The target is a carrier domain-containing protein from Actinomycetes.

Its sequence: MPDTQPTPLDLEDLRRTIAEVFCVDPGEVTDETRFVEDLGGDSLLALEVIVALEKKYTVRFAESDVRALTTLPRTYDVLADKLGAHG

The starting antibody Fv, numbered sequentially along each chain: VH: EVQLVESGGGLVQPGGSLRLSCAASGFTSDDYVMHWVRQAPGKGLEWVAYIITFLGATSYADSVKGRFTISADTSKNTAYLQMNSLRAEDTAVYYCARPTKSELKVPFYWGQGTLVTVSS VL: DIQMTQSPSSLSASVGDRVTITCRASQSISNSLAWYQQKPGKAPKLLIYSASTLQSGVPSRFSGSRSGTDFTLTISSLQPEDFATYYCQQHHSSPLTFGQGTKVEIK

Computed backbone of the complex, before any changes:
Amino acid sequence: MPDTQPTPLDLEDLRRTIAEVFCVDPGEVTDETRFVEDLGGDSLLALEVIVALEKKYTVRFAESDVRALTTLPRTYDVLADKLGAHG
Amino acid sequence: EVQLVESGGGLVQPGGSLRLSCAASGFTSDDYVMHWVRQAPGKGLEWVAYIITFLGATSYADSVKGRFTISADTSKNTAYLQMNSLRAEDTAVYYCARPTKSELKVPFYWGQGTLVTVSS
Amino acid sequence: DIQMTQSPSSLSASVGDRVTITCRASQSISNSLAWYQQKPGKAPKLLIYSASTLQSGVPSRFSGSRSGTDFTLTISSLQPEDFATYYCQQHHSSPLTFGQGTKVEIK
């Protein structure tokens, strides 16, 4: 039986995934939280978020997409665009 | 098979320069992080720098900041460490290392190392 | 910078002994700690990452644990090939930092 159900894009599931990578509680990942500046991250940790999201949602991010992956809502918008949820 | 091969080590006087190379083979196109780690004779390990190749993002240990520059040529699958204003305390075996995809701050694949000796 | 204080600096043990090595972080690093084995003239070999995750191909006699900022590497029954120097490394944030090392020698 194929196990190929696409992961639906859900804001709270995305929050938990990002919080997991930063090793913080999901409540620390607010709409205003800047991943690098507010969660003690650096460029490598931000890249680890990208790798985790590529795996979870089976997408690939271009260099320009990476620059937009700075907050939860911005990340959601990039994923929605990649997954065709807005389009 | 994954391989990393360092080169460019040697004897240099204080104040001199060397450029180390790290040639990588057996890696995929999405392996884009490289670390340099050094070990002075009889001493422990010290992380030196990393590069994220497609971003050009770099980070350096305070002990080398302003003197060392890490770079990469992705078309040659090679990273470089340009070492300027060398001091006696820079004497060490220099390893290049790549992480696994899941833990980018954990060096996992290591080269054999190349010795840099800074002495009059 | 996060300081990693490793102890002991050396120890002597016999084949079959249970060996423990500890590493303390100067601040919280969650589970972001790795352990390496290094033999003379060789590059380090990764044993454990994320405090307790055993790297593929590493014997099960190696284990890692965490209590707050204190981390422990345990070798349940020391083998002849385990005489080496062991290093911890935090992988929480840059700059990446290592402990000073623990040399495990034959008694």
């Amino acid at each position: 039986m194929p196990d190929t159900q696409p992961t639906p894009l859900d804001l709270e599931d995305l929050r938990r995934t990002i919080a997991e990578v930063f090793c913080v509680d999901p409540g620390e990942v607010t709409d205003e939280t800047r991943f690098v500046e507010d969660l003690g991250g650096d460029s490598l940790l931000a890249l680890e978020v990208i790798v985790a999201l590529e795996k979870k949602y089976t997408v690939r991010f271009a260099e320009s997409d990476v620059r937009a992956l700075t907050t939860l809502p911005r990340t959601y918008d990039v994923l929605a665009d990649k997954l065709g949820a807005h389009g | 098979e994954v391989q990393l091969v360092e080169s460019g080590g040697g004897l240099v006087q204080p104040g001199g320069s060397l450029r180390l190379s790290c040639a990588a083979s057996g890696f995929t196109s999405d392996d884009y992080v490289m670390h340099w780690v050094r070990q002075a004779p009889g001493k422990g390990l010290e992380w030196v720098a990393y590069i994220i190749t497609f971003l050009g993002a770099t980070s350096y240990a305070d002990s080398v900041k302003g003197r060392f520059t890490i770079s990469a040529d992705t078309s040659k699958n090679t990273a470089y460490l340009q070492m300027n204003s060398l001091r006696a305390e820079d004497t060490a075996v220099y390893y290049c290392a790549r992480p696994t995809k899941s833990e980018l701050k954990v060096p996992f694949y290591w080269g054999q190392g190349t010795l840099v000796t800074v002495s009059s | 910078d996060i300081q990693m204080t490793q102890s002991p600096s050396s120890l002597s043990a016999s084949v079959g002994d249970r060996v423990t090595i500890t590493c303390r972080a100067s601040q919280s690093i969650s589970n972001s700690l790795a352990w390496y084995q290094q033999k003379p003239g060789k590059a380090p070999k990764l044993l454990i990452y994320s405090a307790s995750t055993l790297q593929s191909g590493v014997p099960s006699r190696f284990s890692g644990s965490r209590s707050g900022t204190d981390f422990t590497l345990t070798i349940s029954s020391l083998q002849p090939e385990d005489f080496a120097t062991y290093y911890c490394q935090q992988h929480h944030s840059s700059p990446l930092t290592f402990g000073q090392g623990t040399k495990v020698e034959i008694k």

The structures and binding effects that follow come from computer prediction, so they are presumably reasonable guesses, but none has been measured.

## Variant 1: heavy L55Y

We begin in CDR-H2, where heavy Leu55 just grazes the target's Val66, and make L55Y. The prediction places this variant level with the reference, our starting design, which we keep. Tyrosine sits more fully against Val66, but that extra contact apparently adds little.

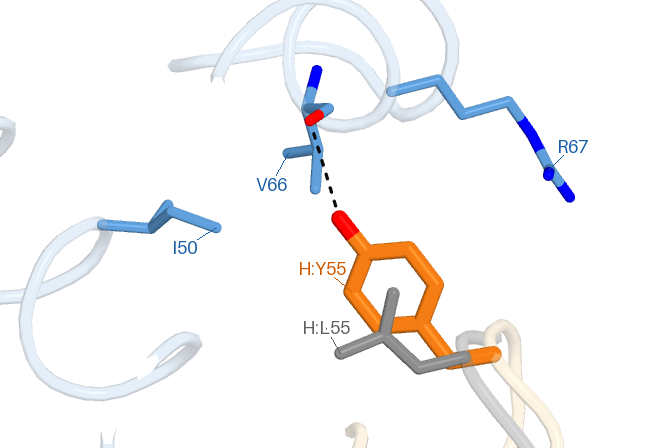
Heavy L55Y near target Ile50, Val66 and Arg67, with the old binder overlaid on the new pose, the old side chain gray, the new one orange and target residues blue. Only one of the repeated predictions is pictured each time, with dashes for its possible hydrogen bonds; the discussion ignores those that don't recur across predictions.

## Variant 2: heavy Y50V

In the same loop, heavy Tyr50 rests against target Leu44. Y50V makes for an essentially unchanged binder in the model, so the reference stays. Valine still reaches Leu44, but the pose shifts. Heavy Val33 and Ile52 leave Leu44, while heavy Leu104 gains target Val51 and heavy Glu103 pairs with target Lys55. Gains and losses may cancel.

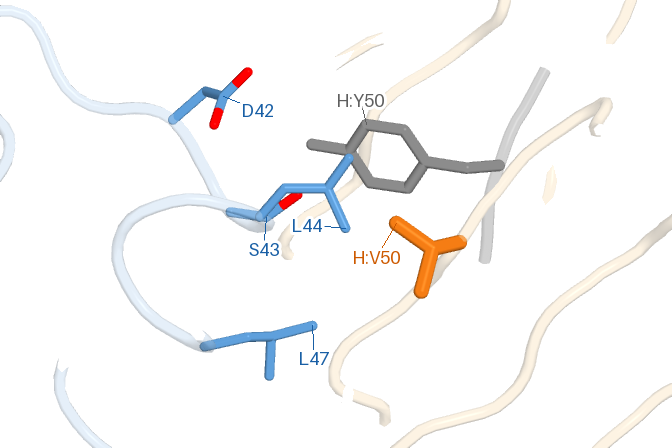
Heavy Y50V with target Asp42, Ser43, Leu44 and Leu47.

## Variant 3: heavy Y50L

Now Y50L puts leucine in place of that tyrosine beside target Leu44. Judged against the reference, it confers diminished predicted binding, and we drop it. The model cannot settle on a pose. Since valine is tolerated, shape may matter here more than hydrophobicity alone.

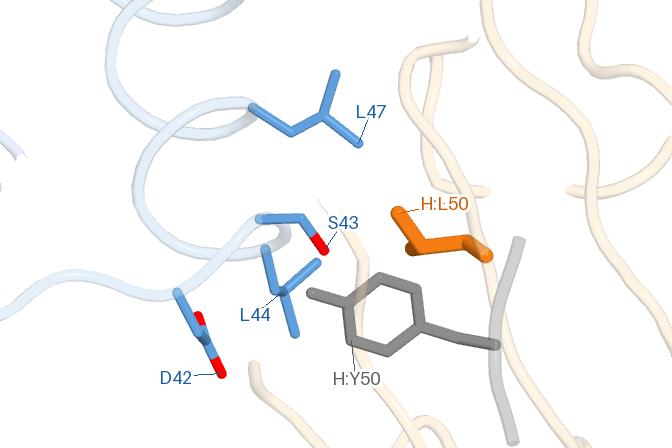
Heavy Y50L with target Asp42, Ser43, Leu44 and Leu47.

## Variant 4: heavy L104T and P107L

Next come L104T and P107L, in CDR-H3. Heavy Leu104 touches target Leu44, Leu47 and Glu48, with a backbone hydrogen bond to Glu48, while heavy Pro107 has no lasting contact. Together they strengthen predicted binding, and this becomes the reference.

Threonine gives up Leu47 but adds a side-chain hydrogen bond to Glu48, and the backbone of heavy Phe54 bonds to target Arg67. A hydroxyl beside a methyl plausibly suits this partly acidic, partly oily patch. Heavy Leu107 stays off the target but could shape the loop, so we cannot divide the credit.

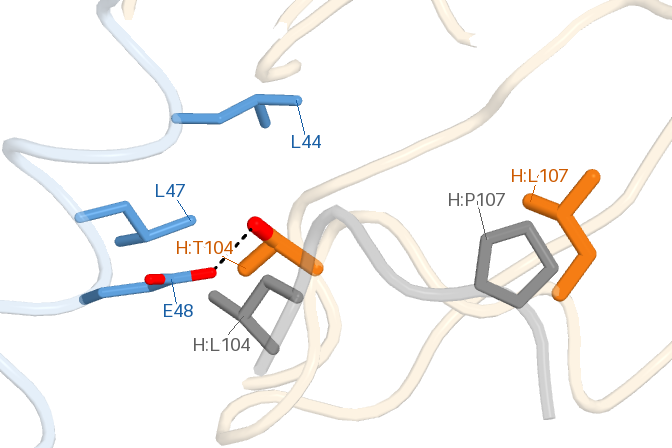
Heavy L104T and P107L with target Leu44, Leu47 and Glu48.

## Variant 5: heavy K105R

Heavy Lys105 forms a salt bridge with target Asp42 and lies against Leu44. Computed scoring puts K105R level with the reference, so lysine stays. Arginine preserves those contacts and also pairs with Glu48. Perhaps either positive side chain supplies what this spot needs.

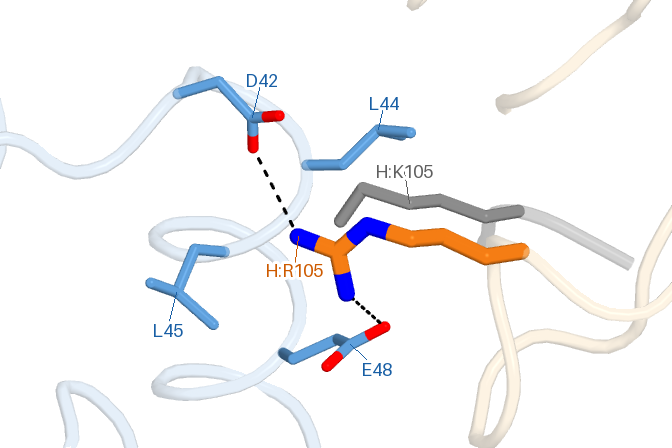
Heavy K105R with target Asp42, Leu44, Leu45 and Glu48.

## Variant 6: heavy V33W, I52F and L55E

Here we combine V33W, I52F and L55E. Heavy Val33 touches target Leu44, heavy Ile52 covers Ser43, Leu44 and Leu47, and heavy Leu55 brushes Arg67. The combination makes for a much worse predicted binder and is discarded. No reliable pose emerges. The larger rings may crowd Leu44, though the new charge could also contribute.

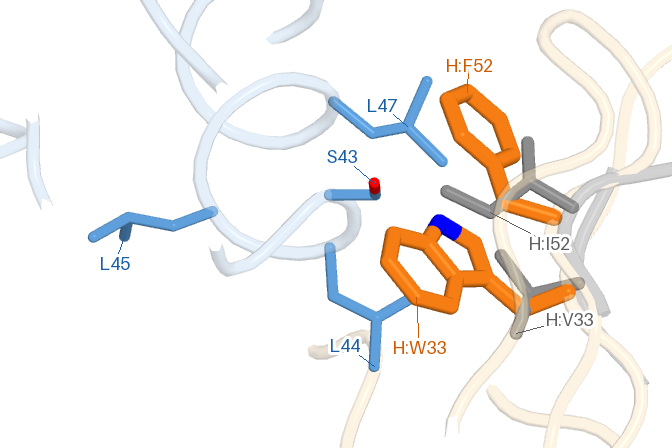
Heavy I52F and V33W, overlaid on the earlier design's pose, with target Ser43, Leu44, Leu45 and Leu47.

## Variant 7: light S94W

Over in CDR-L3, light Ser94 lightly contacts target Asp42 and Leu44. Compared with the reference, S94W sharply diminishes predicted binding, so serine stays. The docking becomes uncertain. Tryptophan is probably too bulky for a spot where serine can hydrogen-bond to Asp42, as it does in the starting design.

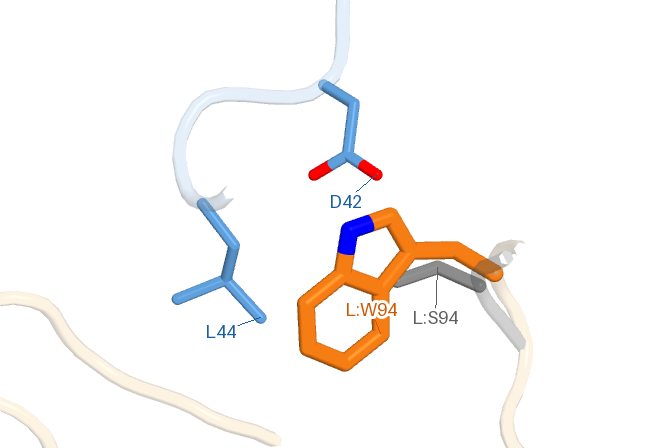
Light S94W, overlaid on the earlier design's pose, with target Asp42 and Leu44.

## Variant 8: heavy Y50Q and L55F

Y50Q changes heavy Tyr50, against target Leu44, and L55F changes heavy Leu55, at the edge of target Arg67. The pair is expected to weaken binding, and we leave it behind. There is no trustworthy pose to inspect. Position 55 has already accepted a ring, so I suspect the polar glutamine, but neither change is tested alone.

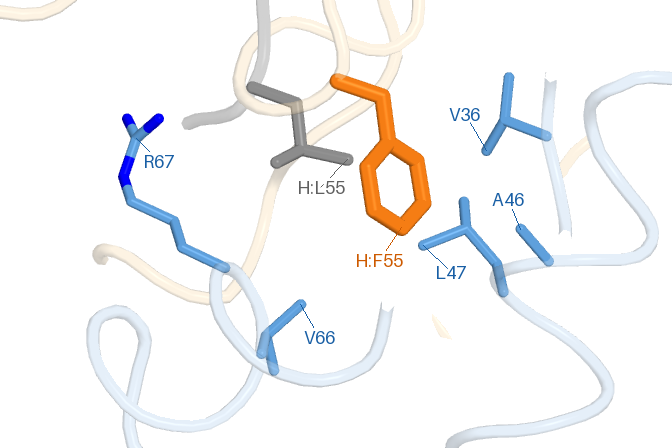
Heavy L55F with target Val36, Ala46, Leu47, Val66 and Arg67.

## Variant 9: heavy L55T

With L55T, heavy Leu55 and its faint contact with target Arg67 give way to a smaller residue. The model ranks this alongside the reference, which stands. Threonine skims Val66, and heavy Phe54 loses its backbone bond to Arg67. Neither contact with Arg67 seems essential.

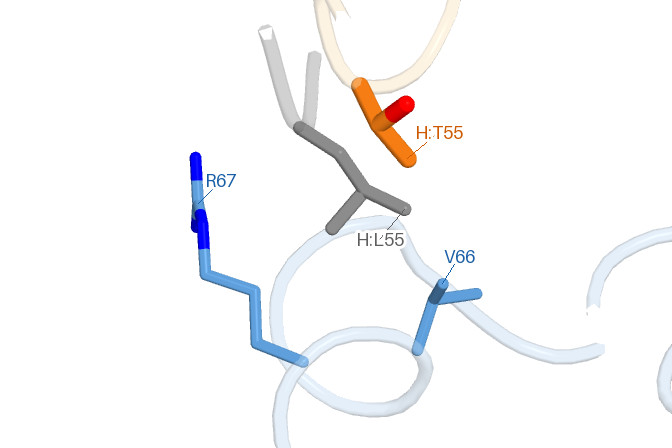
Heavy L55T with target Val66 and Arg67.

## Variant 10: heavy D30E

In CDR-H1, heavy Asp30 forms a salt bridge with target Arg60. D30E makes for a binder of about the same predicted strength, and aspartate stays. Glutamate holds no steady contact, which suggests that the bridge is worth little.

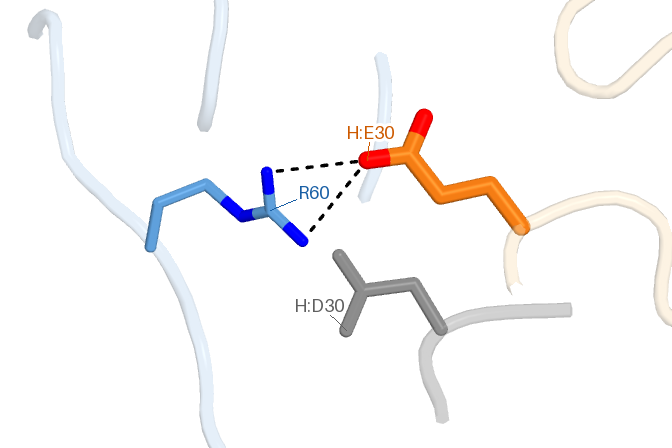
Heavy D30E with target Arg60.

## Variant 11: heavy G56S and K101P, light S30I

This variant joins heavy G56S and K101P with light S30I. Neither heavy Gly56 nor light Ser30 steadily engages the target. Heavy Lys101 touches target Val51 and pairs with Glu54, but sits near the positive Arg60. Relative to the reference, the set confers improved predicted binding, and we carry all three forward.

Proline keeps Val51, shedding both the salt bridge and the repulsion, and may stiffen CDR-H3. Light Ile30 grazes target Cys23, heavy Ser56 makes no stable contact, and heavy Phe54 loses its bond to Arg67. These contacts don't clearly explain the gain.

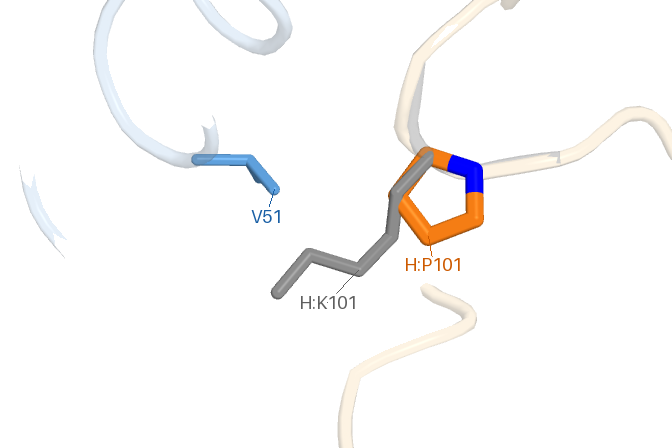
Heavy K101P with target Val51, the old binder overlaid on the new pose.

## Variant 12: heavy Y32R and T104I

Heavy Tyr32 leans on target Leu47, and heavy Thr104 touches Leu44 and hydrogen-bonds to Glu48. Y32R with T104I leaves predicted binding about as it is, so the reference holds. Arginine keeps Leu47 and pairs with Glu54, at the price of approaching Arg60. Isoleucine reaches Leu47 but loses the hydrogen bonds, while heavy Lys105 switches from Asp42 to Glu48. It looks like an even trade.

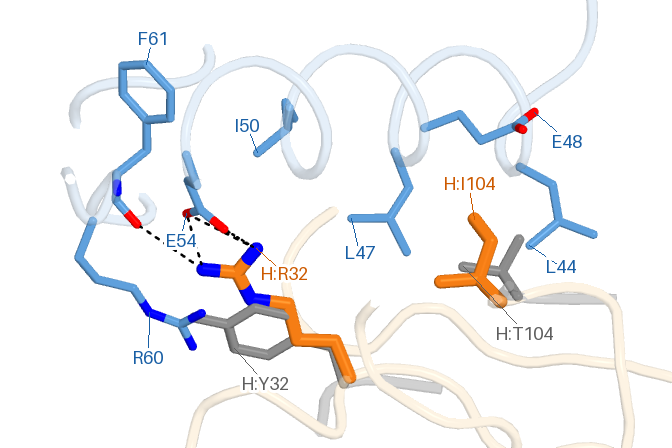
Heavy T104I and Y32R with target Leu44, Leu47, Glu48, Ile50, Glu54, Arg60 and Phe61, the old binder overlaid on the new pose.

## Variant 13: heavy E103H, T104L and K105R

Now we make E103H, T104L and K105R. Heavy Glu103 brushes target Glu48, heavy Thr104 hydrogen-bonds to it, and heavy Lys105 pairs with Asp42. The prediction falls far below the reference, and we keep none of them.

Histidine loses touch with the target, leucine exchanges the hydrogen bonds for Leu47, and arginine adds a bridge to Glu48. Heavy Leu55 and Pro101 also lose target Val66 and Val51, respectively. K105R alone was neutral, so the other changes, or the combination, are likelier causes.

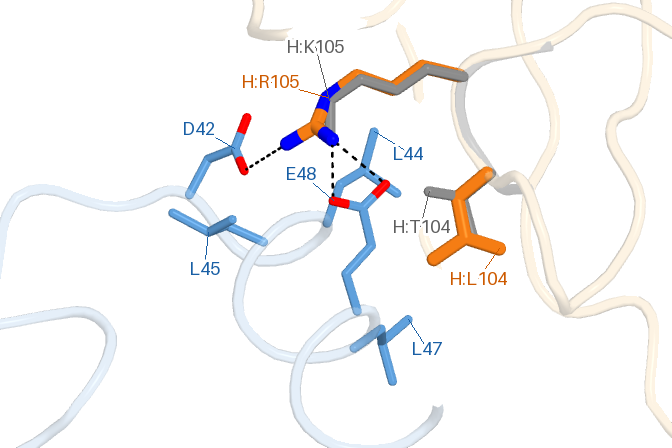
Heavy T104L and K105R with target Asp42, Leu44, Leu45, Leu47 and Glu48, the old binder overlaid on the new pose.

## Variant 14: heavy D31K

Heavy Asp31 has no consistent partner on the target, and D31K reverses its charge. This makes for a better predicted binder, our new reference. Lysine lies along target Leu47 and Val51 and forms a salt bridge with Glu54. Its hydrocarbon stem and charged tip probably suit this stretch of helix. Nearby, heavy Leu55 gains Ser43 and Leu47, and heavy Thr104 bonds to the Leu44 backbone, although heavy Tyr32 and Val33 lose contacts.

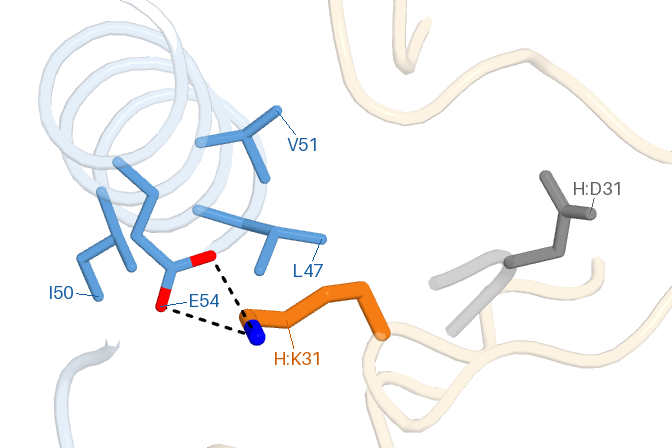
Heavy D31K with target Leu47, Ile50, Val51 and Glu54, the old binder overlaid on the new pose.

## Variant 15: heavy H35T, L55Y and T104F

We try H35T, L55Y and T104F together. Heavy His35 grazes target Leu44, heavy Leu55 touches Ser43, Leu47 and Val66, and heavy Thr104 hydrogen-bonds to Leu44 and Glu48. Against the reference, predicted binding is greatly diminished, and the set is dropped.

Heavy Thr35 makes no steady contact, while tyrosine reaches Ile50 and bonds to the Leu47 backbone. Phenylalanine covers Leu47, Glu48 and Val51 but abandons Leu44 and the side-chain bond to Glu48. Loosening the hold on Leu44 may be the cost, though no change is isolated.

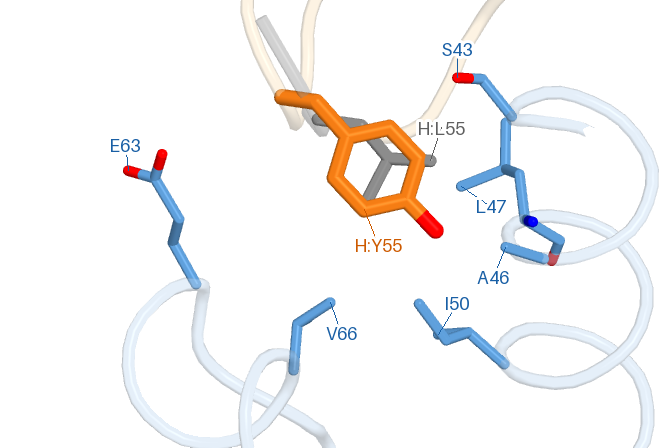
Heavy L55Y with target Ser43, Ala46, Leu47, Ile50, Glu63 and Val66.

## Variant 16: heavy E103G and T104S

E103G and T104S shrink heavy Glu103, which skims target Glu48, and heavy Thr104, which grips Leu44 and Glu48. They greatly weaken modelled binding, so the reference remains. Glycine only brushes Val51, and serine has no lasting contact despite its hydroxyl. Threonine's methyl may help seat the residue, or glycine may make the loop too flexible.

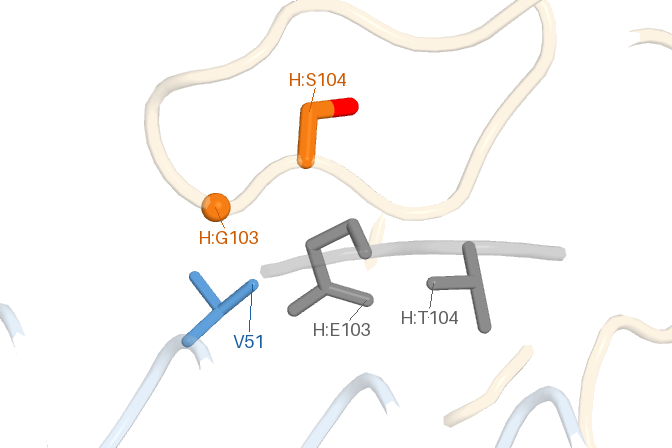
Heavy T104S and E103G with target Val51, the old binder overlaid on the new pose.

## Variant 17: light S93R

Light Ser93 makes only glancing contact with target Asp42. The prediction puts S93R above the reference, and we adopt it. Arginine hydrogen-bonds to the backbone of target Phe22 and Leu39 and lies against Gly40 and Leu45, while heavy Phe54 loses Ala62. The long side chain likely helps by reaching carbonyls that serine cannot.

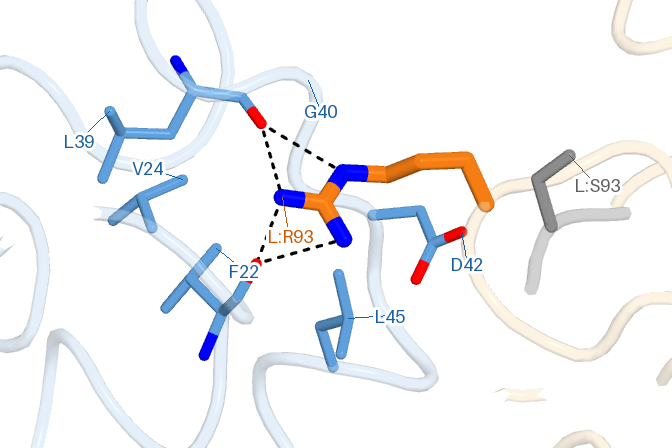
Light S93R with target Phe22, Val24, Leu39, Gly40, Asp42 and Leu45.

## What this target wants

Variant 17 is the best design overall, predicted to bind far better than the start. It carries heavy D31K, G56S, K101P, L104T and P107L, plus light S30I and S93R.

Its sequence: VH: EVQLVESGGGLVQPGGSLRLSCAASGFTSDKYVMHWVRQAPGKGLEWVAYIITFLSATSYADSVKGRFTISADTSKNTAYLQMNSLRAEDTAVYYCARPTPSETKVLFYWGQGTLVTVSS VL: DIQMTQSPSSLSASVGDRVTITCRASQSIINSLAWYQQKPGKAPKLLIYSASTLQSGVPSRFSGSRSGTDFTLTISSLQPEDFATYYCQQHHRSPLTFGQGTKVEIK

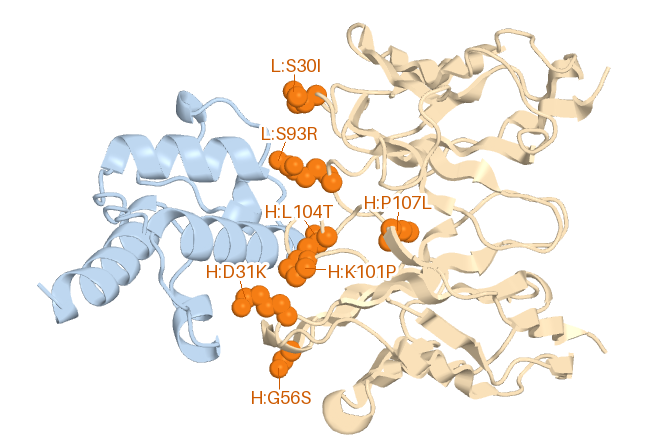
The final complex, with the target pale blue, the binder pale orange and the changed side chains as orange spheres.

The predictions favor close hydrophobic contact along the target helix bearing Leu44, Leu47 and Val51. Heavy His35, Tyr50 and Ile52 meet Leu44, heavy Leu55 meets Leu47, and heavy Pro101 meets Val51. Threonine appears to suit heavy 104, combining nonpolar contact with hydrogen bonds to Glu48 and the Leu44 backbone.

Around that core, they favor long, positive side chains: heavy Lys31 for target Glu54, lysine or arginine at heavy 105 for Asp42, and light Arg93 for the backbone of Phe22 and Leu39. Light 94 seems best kept small and polar, beside Asp42.

They disfavor tryptophan at light 94, leucine at heavy 50, and the combination that crowds rings into heavy 33 and 52. Replacing heavy Glu103 and Thr104 together also fares poorly. Extra contacts alone are no promise of improvement, as tyrosine at heavy 55 and arginine at heavy 105 each add contact without raising predicted binding.